# Reading a minibinder interface on a Wolinella asparaginase domain

The surface covered by this 69-residue minibinder was a largely hydrophobic stretch of helices, bordered by loops and by strands. It belongs to an L-asparaginase N-terminal domain-containing protein from Wolinella succinogenes. All structures and binding outcomes described here were computed, not measured.

Target sequence: MITVINTGGTFNKIYDKVKGELVIYPNCDVIEEVIAKSFYNNIDLRVTGLIYKDSLYMNDEDRAELLKKLELVQTRDVVVVHGTDTMDVSAEYIRTHAPHIAASKRIIFTGAMKPYTIEPAEATSNLTLAIGFLLYAEPKSGIYVAMNGVLGEAEKIVKDRTSGKFIFA

Starting binder sequence: QIFEIRSRDDLLAFLDSAYERLKARGASDLDLEALEKPIGRLRSGKFSPYELAEAFQSFIYAANALRRQ

The predicted pose of the binder on its target:
């Protein structure tokens, strides 16, 4: 069984006609749609959400809330949908403040740089890669990133700010 | 066991390994063919999110069909 934790990020952005901008709503509707279209309810998944922010606006209080959620979820396997800009900061926060979580769970951070509602393929491929890896590869406990065909331990992967690509560093 | 995917070649190796494991577990010819198509397109140089999504969806479908057997 896998828990999907939605924290927001561009993955979740929807155009708000009143505000005239892309907005992250405090719900899991986008995540639920990707799951329904990708897996046809053939996988036992739990979906929950918190924070609901662009990762550039996340602070240490938000990351502490994410950590508390990780302590409370009963599943070993977790996918965290998160904004790409500070995904590494959140992964490092968990690794340093709760090494017992990193030692007992398999946590994959993923997201998208384009909203699902505008270009669904990136968000779909990243979430399906994260879930498929947990289901099939049987990785060791730890914190991972799965982005655009790249997957590995989070501490080994960075978002290259020149190219916008996730790479091993 | 695969713990990292660093490149397109690594992703294809992961998918090939997954294919061979499903085949060894007795996946049907139809489910294996459905997986072969998106893998073939990825191998032909069309490395895109759409082809990745189809490959992983086909893999998950085939794995679920085996679990129901």
């Amino acid at each position: 069984m896998i828990t999907v934790i939605n924290t927001g990020g561009t993955f979740n952005k929807i155009y708000d006609k009143v505000k005239g901008e892309l907005v992250i709503y405090p719900n899991c509707d986008v995540i639920e749609e990707v799951i329904a279209k990708s897996f046809y309810n053939n996988i036992d998944l739990r979906v929950t959400g918190l924070i609901y922010k662009d990762s550039l606006y996340m602070n240490d209080e938000d990351r502490a809330e994410l950590l508390k959620k990780l302590e409370l979820v009963q599943t070993r396997d977790v996918v965290v949908v998160h904004g790409t800009d500070t995904m590494d900061v959140s992964a490092e926060y968990i690794r340093t403040h709760a090494p017992h979580i990193a030692a007992s769970k398999r946590i994959i951070f993923t997201g998208a740089m384009k909203p699902y509602t505008i270009e669904p393929a990136e968000a779909t491929s990243n979430l399906t890669l994260a879930i498929g890896f947990l289901l099939y590869a049987e990785p060791k406990s730890g914190i991972y990133v799965a982005m655009n065909g790249v997957l590995g331990e989070a501490e080994k992967i960075v978002k290259d700010r020149t190219s916008g690509k996730f790479i091993f560093a | 066991q695969i713990f990292e995917i660093r490149s397109r070649d690594d992703l294809l190796a992961f998918l090939d390994s997954a294919y061979e494991r499903l085949k060894a577990r007795g996946a049907s010819d139809l489910d294996l063919e459905a997986l072969e198509k998106p893998i073939g397109r990825l191998r032909s140089g069309k490395f895109s999110p759409y082809e990745l999504a189809e490959a992983f969806q086909s893999f998950i479908y085939a794995a679920n069909a085996l679990r129901r057997q």

In the starting model, the binder's third helix lay across the target's S38, F39 and the helical segment from A121 onward. Its first helix met target Y136, and its N-terminal loop ran beside target L151, K156 and F168. Every edit below was made in the binder, and each variant was compared with the template, meaning the best design up to that point.

## 1. E4D and P49A

With E4D and P49A together, predicted affinity fell sharply. In the template, E4 in the N-terminal loop formed a salt bridge with target K156 and rested on F168, while P49 in the third helix lay against target A121 and E122. The variant could not be placed reliably on the target. Aspartate keeps the charge but shortens the reach, and alanine lacks proline's rigid ring, so either edit could have contributed. Neither was kept.

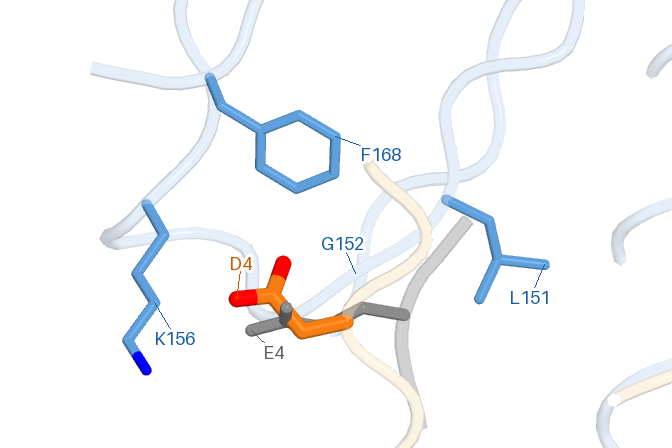
E4D near target L151, G152, K156 and F168, with the old side chain in gray, the new one in orange and target residues in blue. The close-ups each come from a single predicted structure, whose polar contacts are dashed; the text follows the consensus of the predictions, so the two can differ.

## 2. F14M and F59W

The pair F14M and F59W was predicted to destabilize the complex greatly. Both phenylalanines had touched target Y136, F14 from the first helix and F59 from the third, and no dependable binding position emerged without them. A flexible methionine and a bulkier tryptophan may have fitted poorly around the tyrosine, though their effects could not be separated. The template stayed as it was.

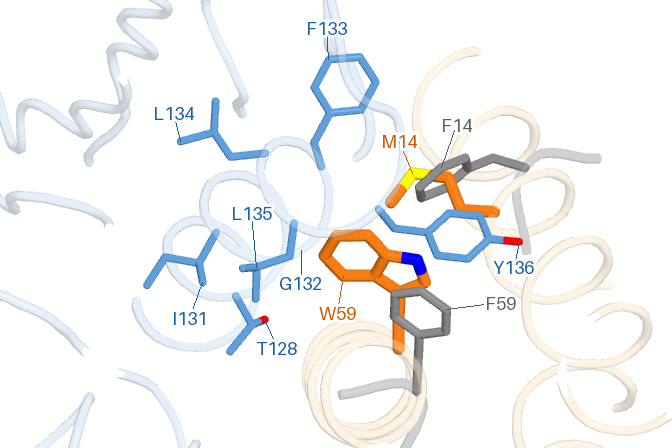
F14M and F59W, laid onto the earlier design's pose, near target G132, F133, L135 and Y136.

## 3. E4M and Q57A

Predicted affinity decreased steeply when E4M was combined with Q57A. Methionine removed the charge that had paired with target K156, and alanine cut back the third-helix side chain that had reached target S38. The variant's placement was too uncertain to show which loss mattered more, and both edits were dropped.

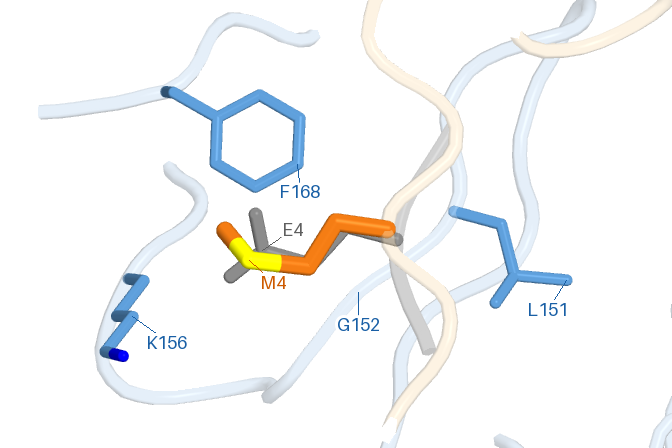
E4M beside target L151, G152, K156 and F168.

## 4. R6I and F59L

Combining R6I with F59L caused a large fall in predicted affinity. R6 in the loop had lain against target F168, and F59 against target Y136. Arginine and phenylalanine both offer flat groups that suit an aromatic neighbor, which their shorter, branched replacements lack. That may explain why no reliable complex was modelled, but neither edit could be blamed alone. The starting design remained the template.

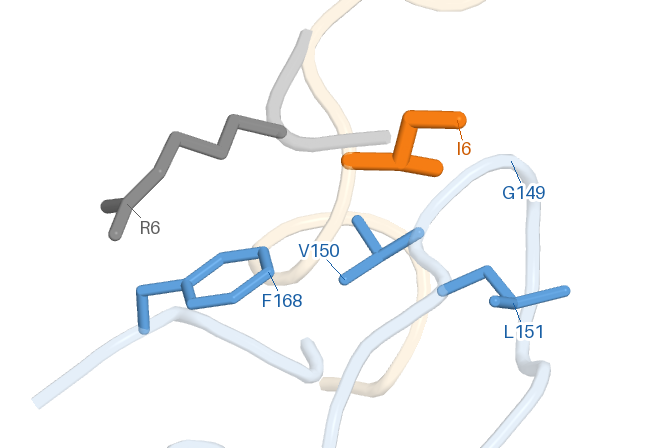
R6I, laid onto the earlier design's pose, near target G149, V150, L151 and F168.

## 5. D16S and Q57I

With D16S and Q57I together, predicted affinity rose. Position 16 in the first helix had no lasting contact with the target before or after. At position 57, isoleucine kept glutamine's contact with target S38 and added F39. Nearby, binder I60 gained target T128, I131 and L135, although binder Y50 lost target A121 and binder N64 no longer packed against target N42.

A nonpolar side chain beside F39 plausibly tightened this hydrophobic patch, but the pairing left room for a contribution from D16S. Both edits entered the template.

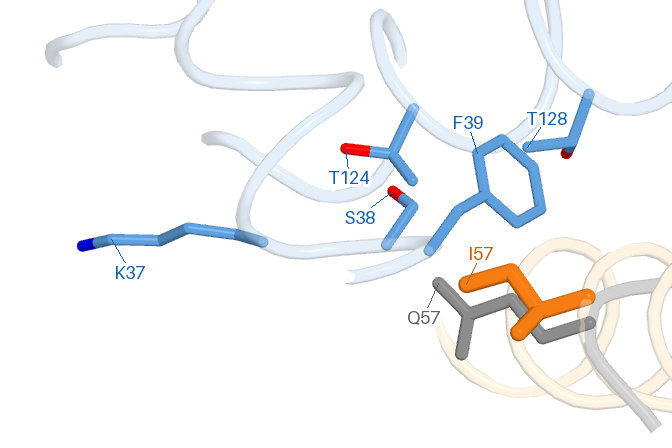
Q57I among target K37, S38, F39, T124 and T128.

## 6. R21V and F59R

Introducing R21V with F59R was predicted to destabilize the complex severely. R21 in the first helix had leaned on target Y136 and hydrogen-bonded to its backbone, while F59 sat against target G132 and Y136. The variant found no trustworthy position. Valine may have been too short, and arginine may have brought an unpaired charge into a nonpolar site. Neither was retained. Each replacement of F59 had now fared badly, but always alongside another edit.

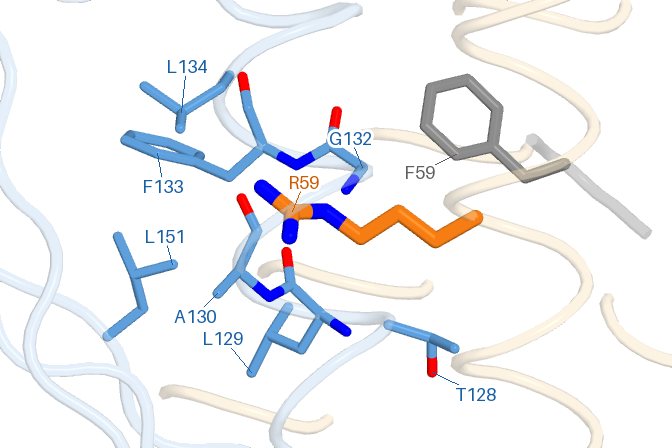
F59R, laid onto the earlier design's pose, near target T128, L129, G132 and F133.

## 7. N64E

The single edit N64E increased predicted affinity. Near the end of the third helix, asparagine had touched target I43 and hydrogen-bonded to the backbone of N42. Glutamate kept the I43 contact and gave up the hydrogen bond, while binder R68 came to rest on target N42.

Glutamate favors helices more than asparagine does, and it can pair with an arginine one turn away, so it may have steadied this end of the binder. E64 was carried forward.

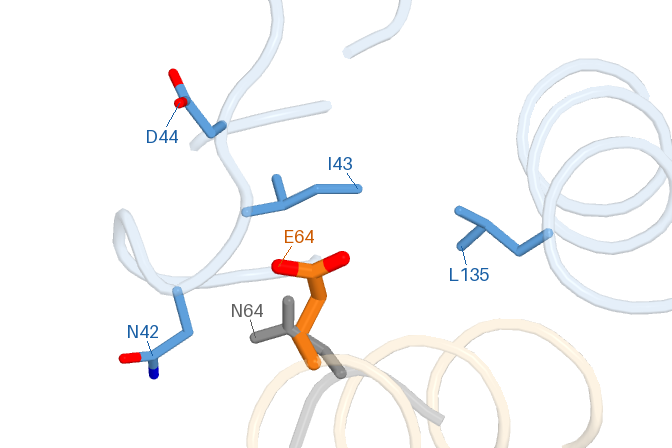
N64E next to target N42, I43, D44 and L135.

## 8. R68Y

For R68Y, predicted affinity fell a long way. Arginine at the tip of the third helix had lain against target N42, but tyrosine made no persistent contact. Binder Y61 also changed partners, losing a hydrogen bond to target N42 while gaining contact with F39 and a hydrogen bond to its backbone. The long, flexible arginine seemed better suited to this polar edge than a rigid ring, and it stayed in the template.

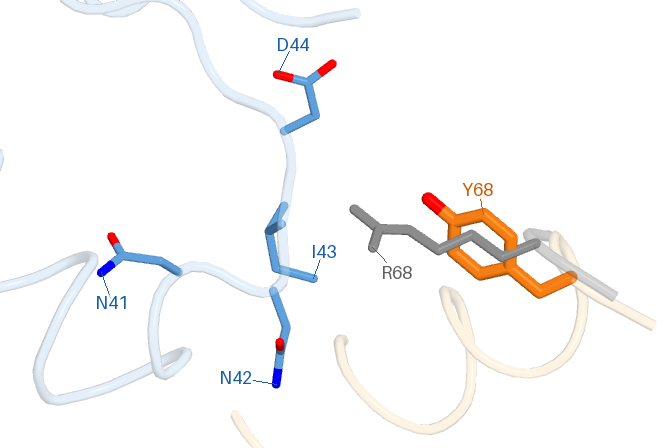
R68Y near target N41, N42, I43 and D44.

## 9. I5V

I5V was predicted to destabilize the complex strongly. I5 in the loop had packed against target L151, and the two backbones shared a hydrogen bond. With valine, the binder could not be positioned reliably. Valine can make the same backbone bond but is one carbon smaller, suggesting that a well-filled side-chain contact helped hold the loop against the strand. I5 was kept.

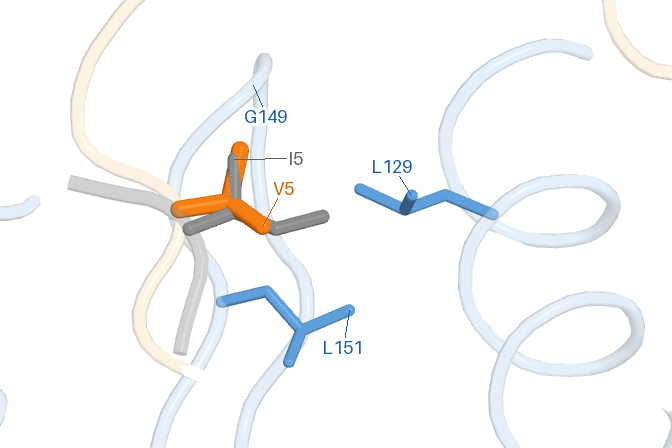
I5V beside target L129, G149 and L151.

## 10. P49S

P49S left predicted affinity essentially unchanged. Serine touched target A121 just as proline had, and the loss of the hydrogen bond from binder Y61 to target N42 carried no evident cost. The proline ring therefore appeared dispensable. This cast some suspicion on E4D in variant 1, although alanine was never tested here alone. The template kept P49.

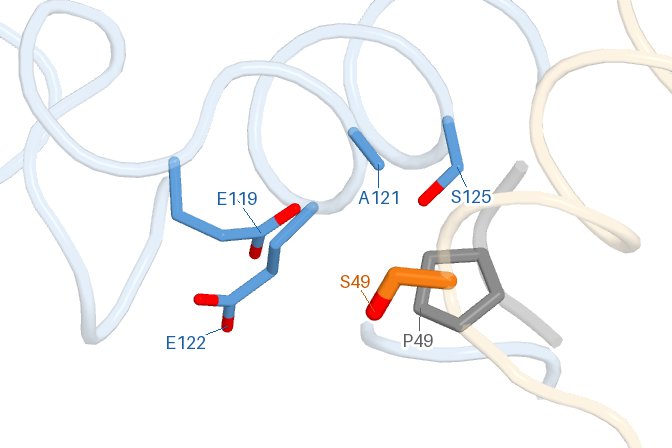
P49S near target E119, A121, E122 and S125.

## 11. S17D

Predicted affinity held about level with S17D. In the first helix, S17 had touched target Y136 and made a backbone hydrogen bond to it. Aspartate kept the contact and hydrogen-bonded through its side chain instead. Binder R21 moved its hydrogen bond from the backbone of Y136 to the side chain, and binder Y61 again lost its bond to target N42. These exchanges seemed to balance out, and the edit was not adopted.

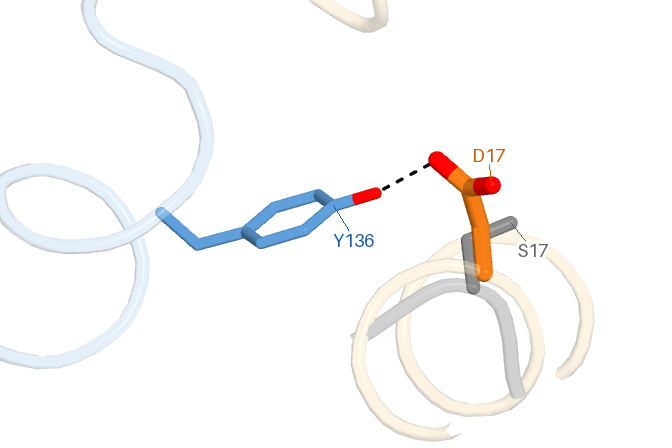
S17D beside target Y136.

## 12. R6N

R6N produced a steep decrease in predicted affinity. The template's R6 had lain on target F168, whereas the variant had no reliable placement. This edit stood alone, so it showed that position 6 was sensitive in its own right. Both asparagine and the isoleucine of variant 4 are shorter than arginine and uncharged, so reach, charge or both probably mattered. R6 remained.

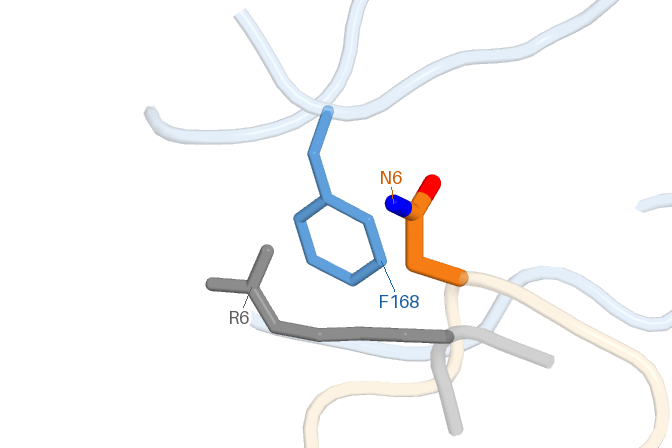
R6N next to target F168.

## 13. R21H

R21H was predicted to stabilize the complex. Histidine preserved the contact with target Y136 but lost arginine's hydrogen bond to its backbone, and binder F14 gained a contact with target A137. A compact ring may have settled against the tyrosine more readily than a long, mobile chain, an option unavailable to the valine of variant 6. H21 became part of the template.

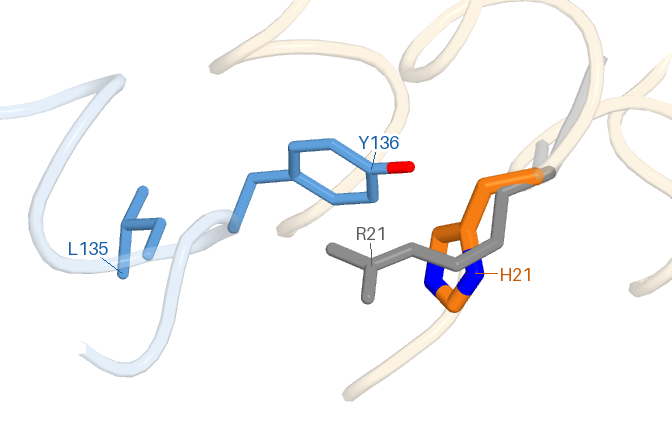
R21H near target L135 and Y136.

## 14. A18I

With A18I, predicted affinity fell markedly. Isoleucine still touched target Y136 from the first helix, as alanine had, and binder A63 gained a contact with it too. However, binder F14 lost its contact with that tyrosine, and binder S17 lost its hydrogen bonds to it. The extra bulk probably pushed Y136 and its other partners apart, so the small residue was retained.

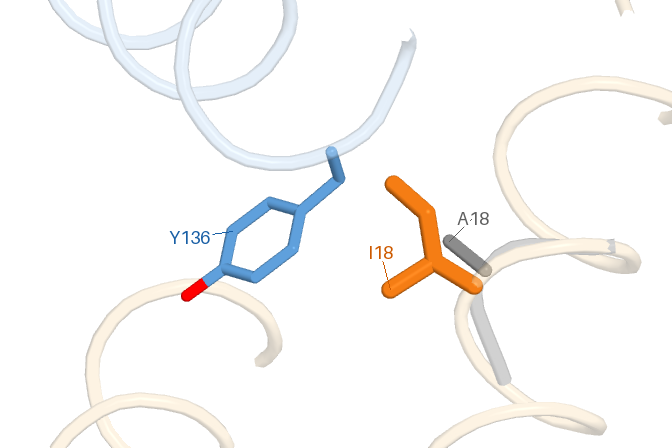
A18I against target Y136.

## 15. I57N

Predicted affinity decreased greatly for I57N. Isoleucine had spanned target S38, F39 and T128, while asparagine reached only S38. This single edit supported the reading of variant 5, that the patch favors a sizable nonpolar side chain. Polar glutamine had also reached only S38, and small alanine had been part of a poorly faring pair. The template kept I57.

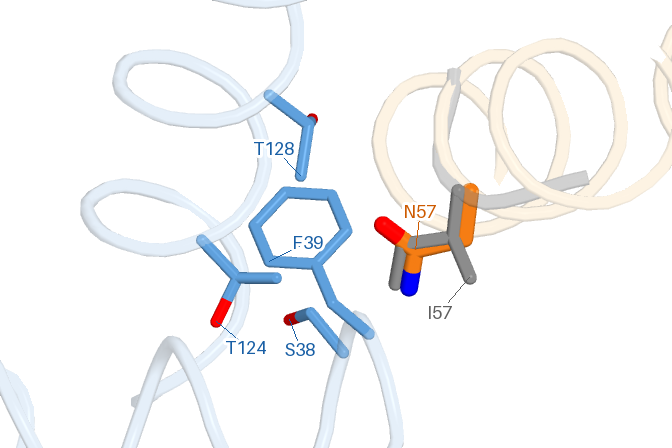
I57N among target S38, F39, T124 and T128.

## 16. S17M

S17M made no appreciable difference to predicted affinity. Methionine kept the backbone hydrogen bond and the contact with target Y136, losing only serine's side-chain hydrogen bond. Since serine, aspartate and methionine all fared alike, the chemistry at position 17 appeared to matter little, in contrast to neighboring position 18. S17 stayed.

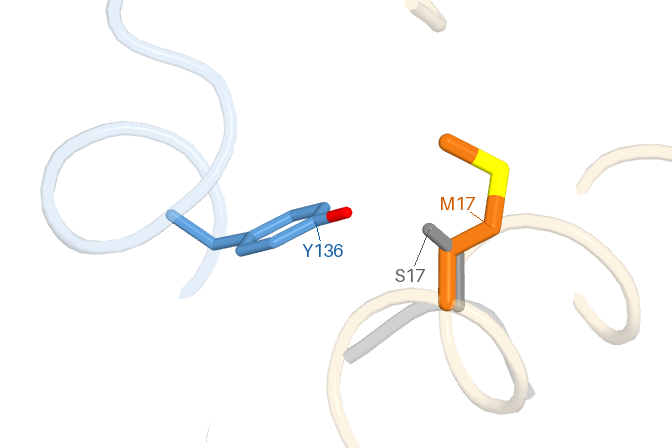
S17M beside target Y136.

## 17. L52I and Y61S

When L52I and Y61S were made together in the third helix, predicted affinity increased. Leucine had only grazed target S125 and G149, whereas isoleucine sat firmly against S125. Tyrosine had rested on target N42, while serine merely brushed S38 and F39. Binder F56 also gained a contact with target G132.

Branching closer to the backbone at 52, less bulk at 61, or both may have let the helix seat more closely. Neither edit could be credited alone, and both were carried forward.

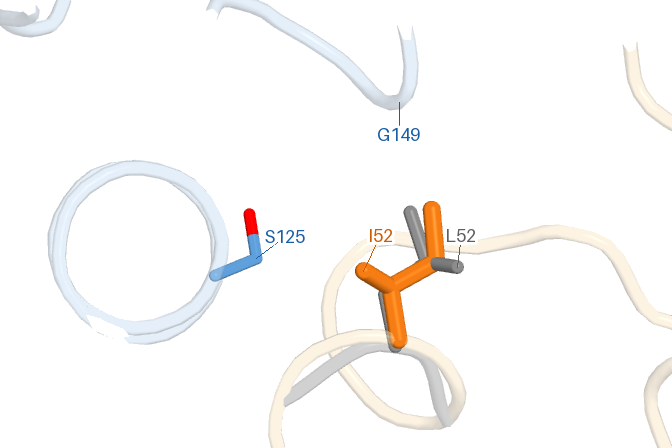
L52I near target S125 and G149.

## 18. E4V

E4V lowered predicted affinity. Valine touched target F168 as glutamate had, and the original salt bridge to target K156 was no longer a steady feature of the template, so the contacts did not explain the decrease. Aspartate and methionine had also fared poorly here, though only in pairs. E4 was retained.

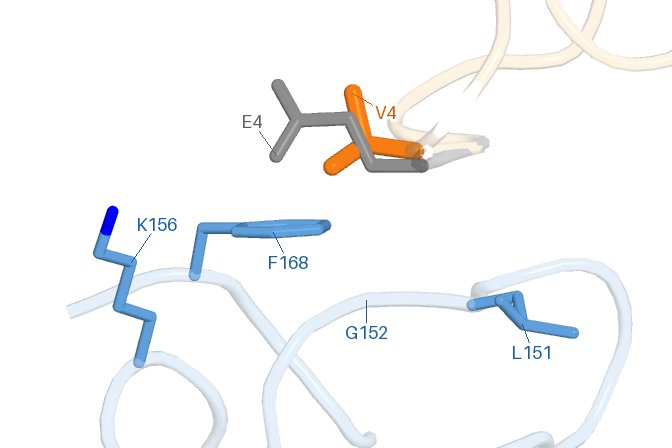
E4V beside target L151, G152, K156 and F168.

## What the predictions favor on this target

Variant 17 was the best design overall, carrying D16S, R21H, L52I, Q57I, Y61S and N64E. Its interface was modelled with confidence, and its predicted affinity was far above that of the starting design.

Final binder sequence: QIFEIRSRDDLLAFLSSAYEHLKARGASDLDLEALEKPIGRLRSGKFSPYEIAEAFISFISAAEALRRQ

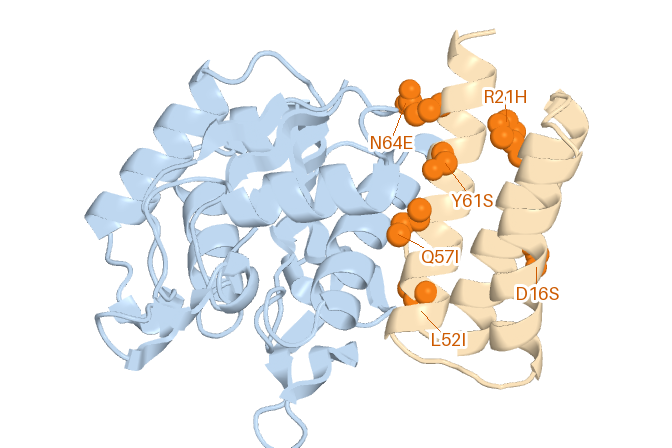
The whole final complex, with the target in pale blue, the binder in pale orange and side chains that differ from the start as orange spheres.

Along the third helix, the predictions favored a nonpolar face. Binder I52, A53, F56, I57, F59 and I60 covered the target from F39 and I43 across T124, S125, T128 and G132 to Y136. The clearest preference was for isoleucine over a short polar residue at 57. At the helix end, E64 and R68 suited the edge formed by target N42 and I43, and tyrosine at 68 was disfavored.

Around target Y136, the predictions favored a close fit, with small alanine at binder position 18 and histidine at 21. F14 and F59 appeared worth keeping, although they were changed only in paired edits. Positions 17 and 49 tolerated the single substitutions tried.

In the N-terminal loop, the predictions favored I5 against target L151, with its backbone hydrogen bond, and E4 and R6 against target F168. The main changes to avoid were shortening those loop side chains, adding bulk at 18 and making position 57 polar.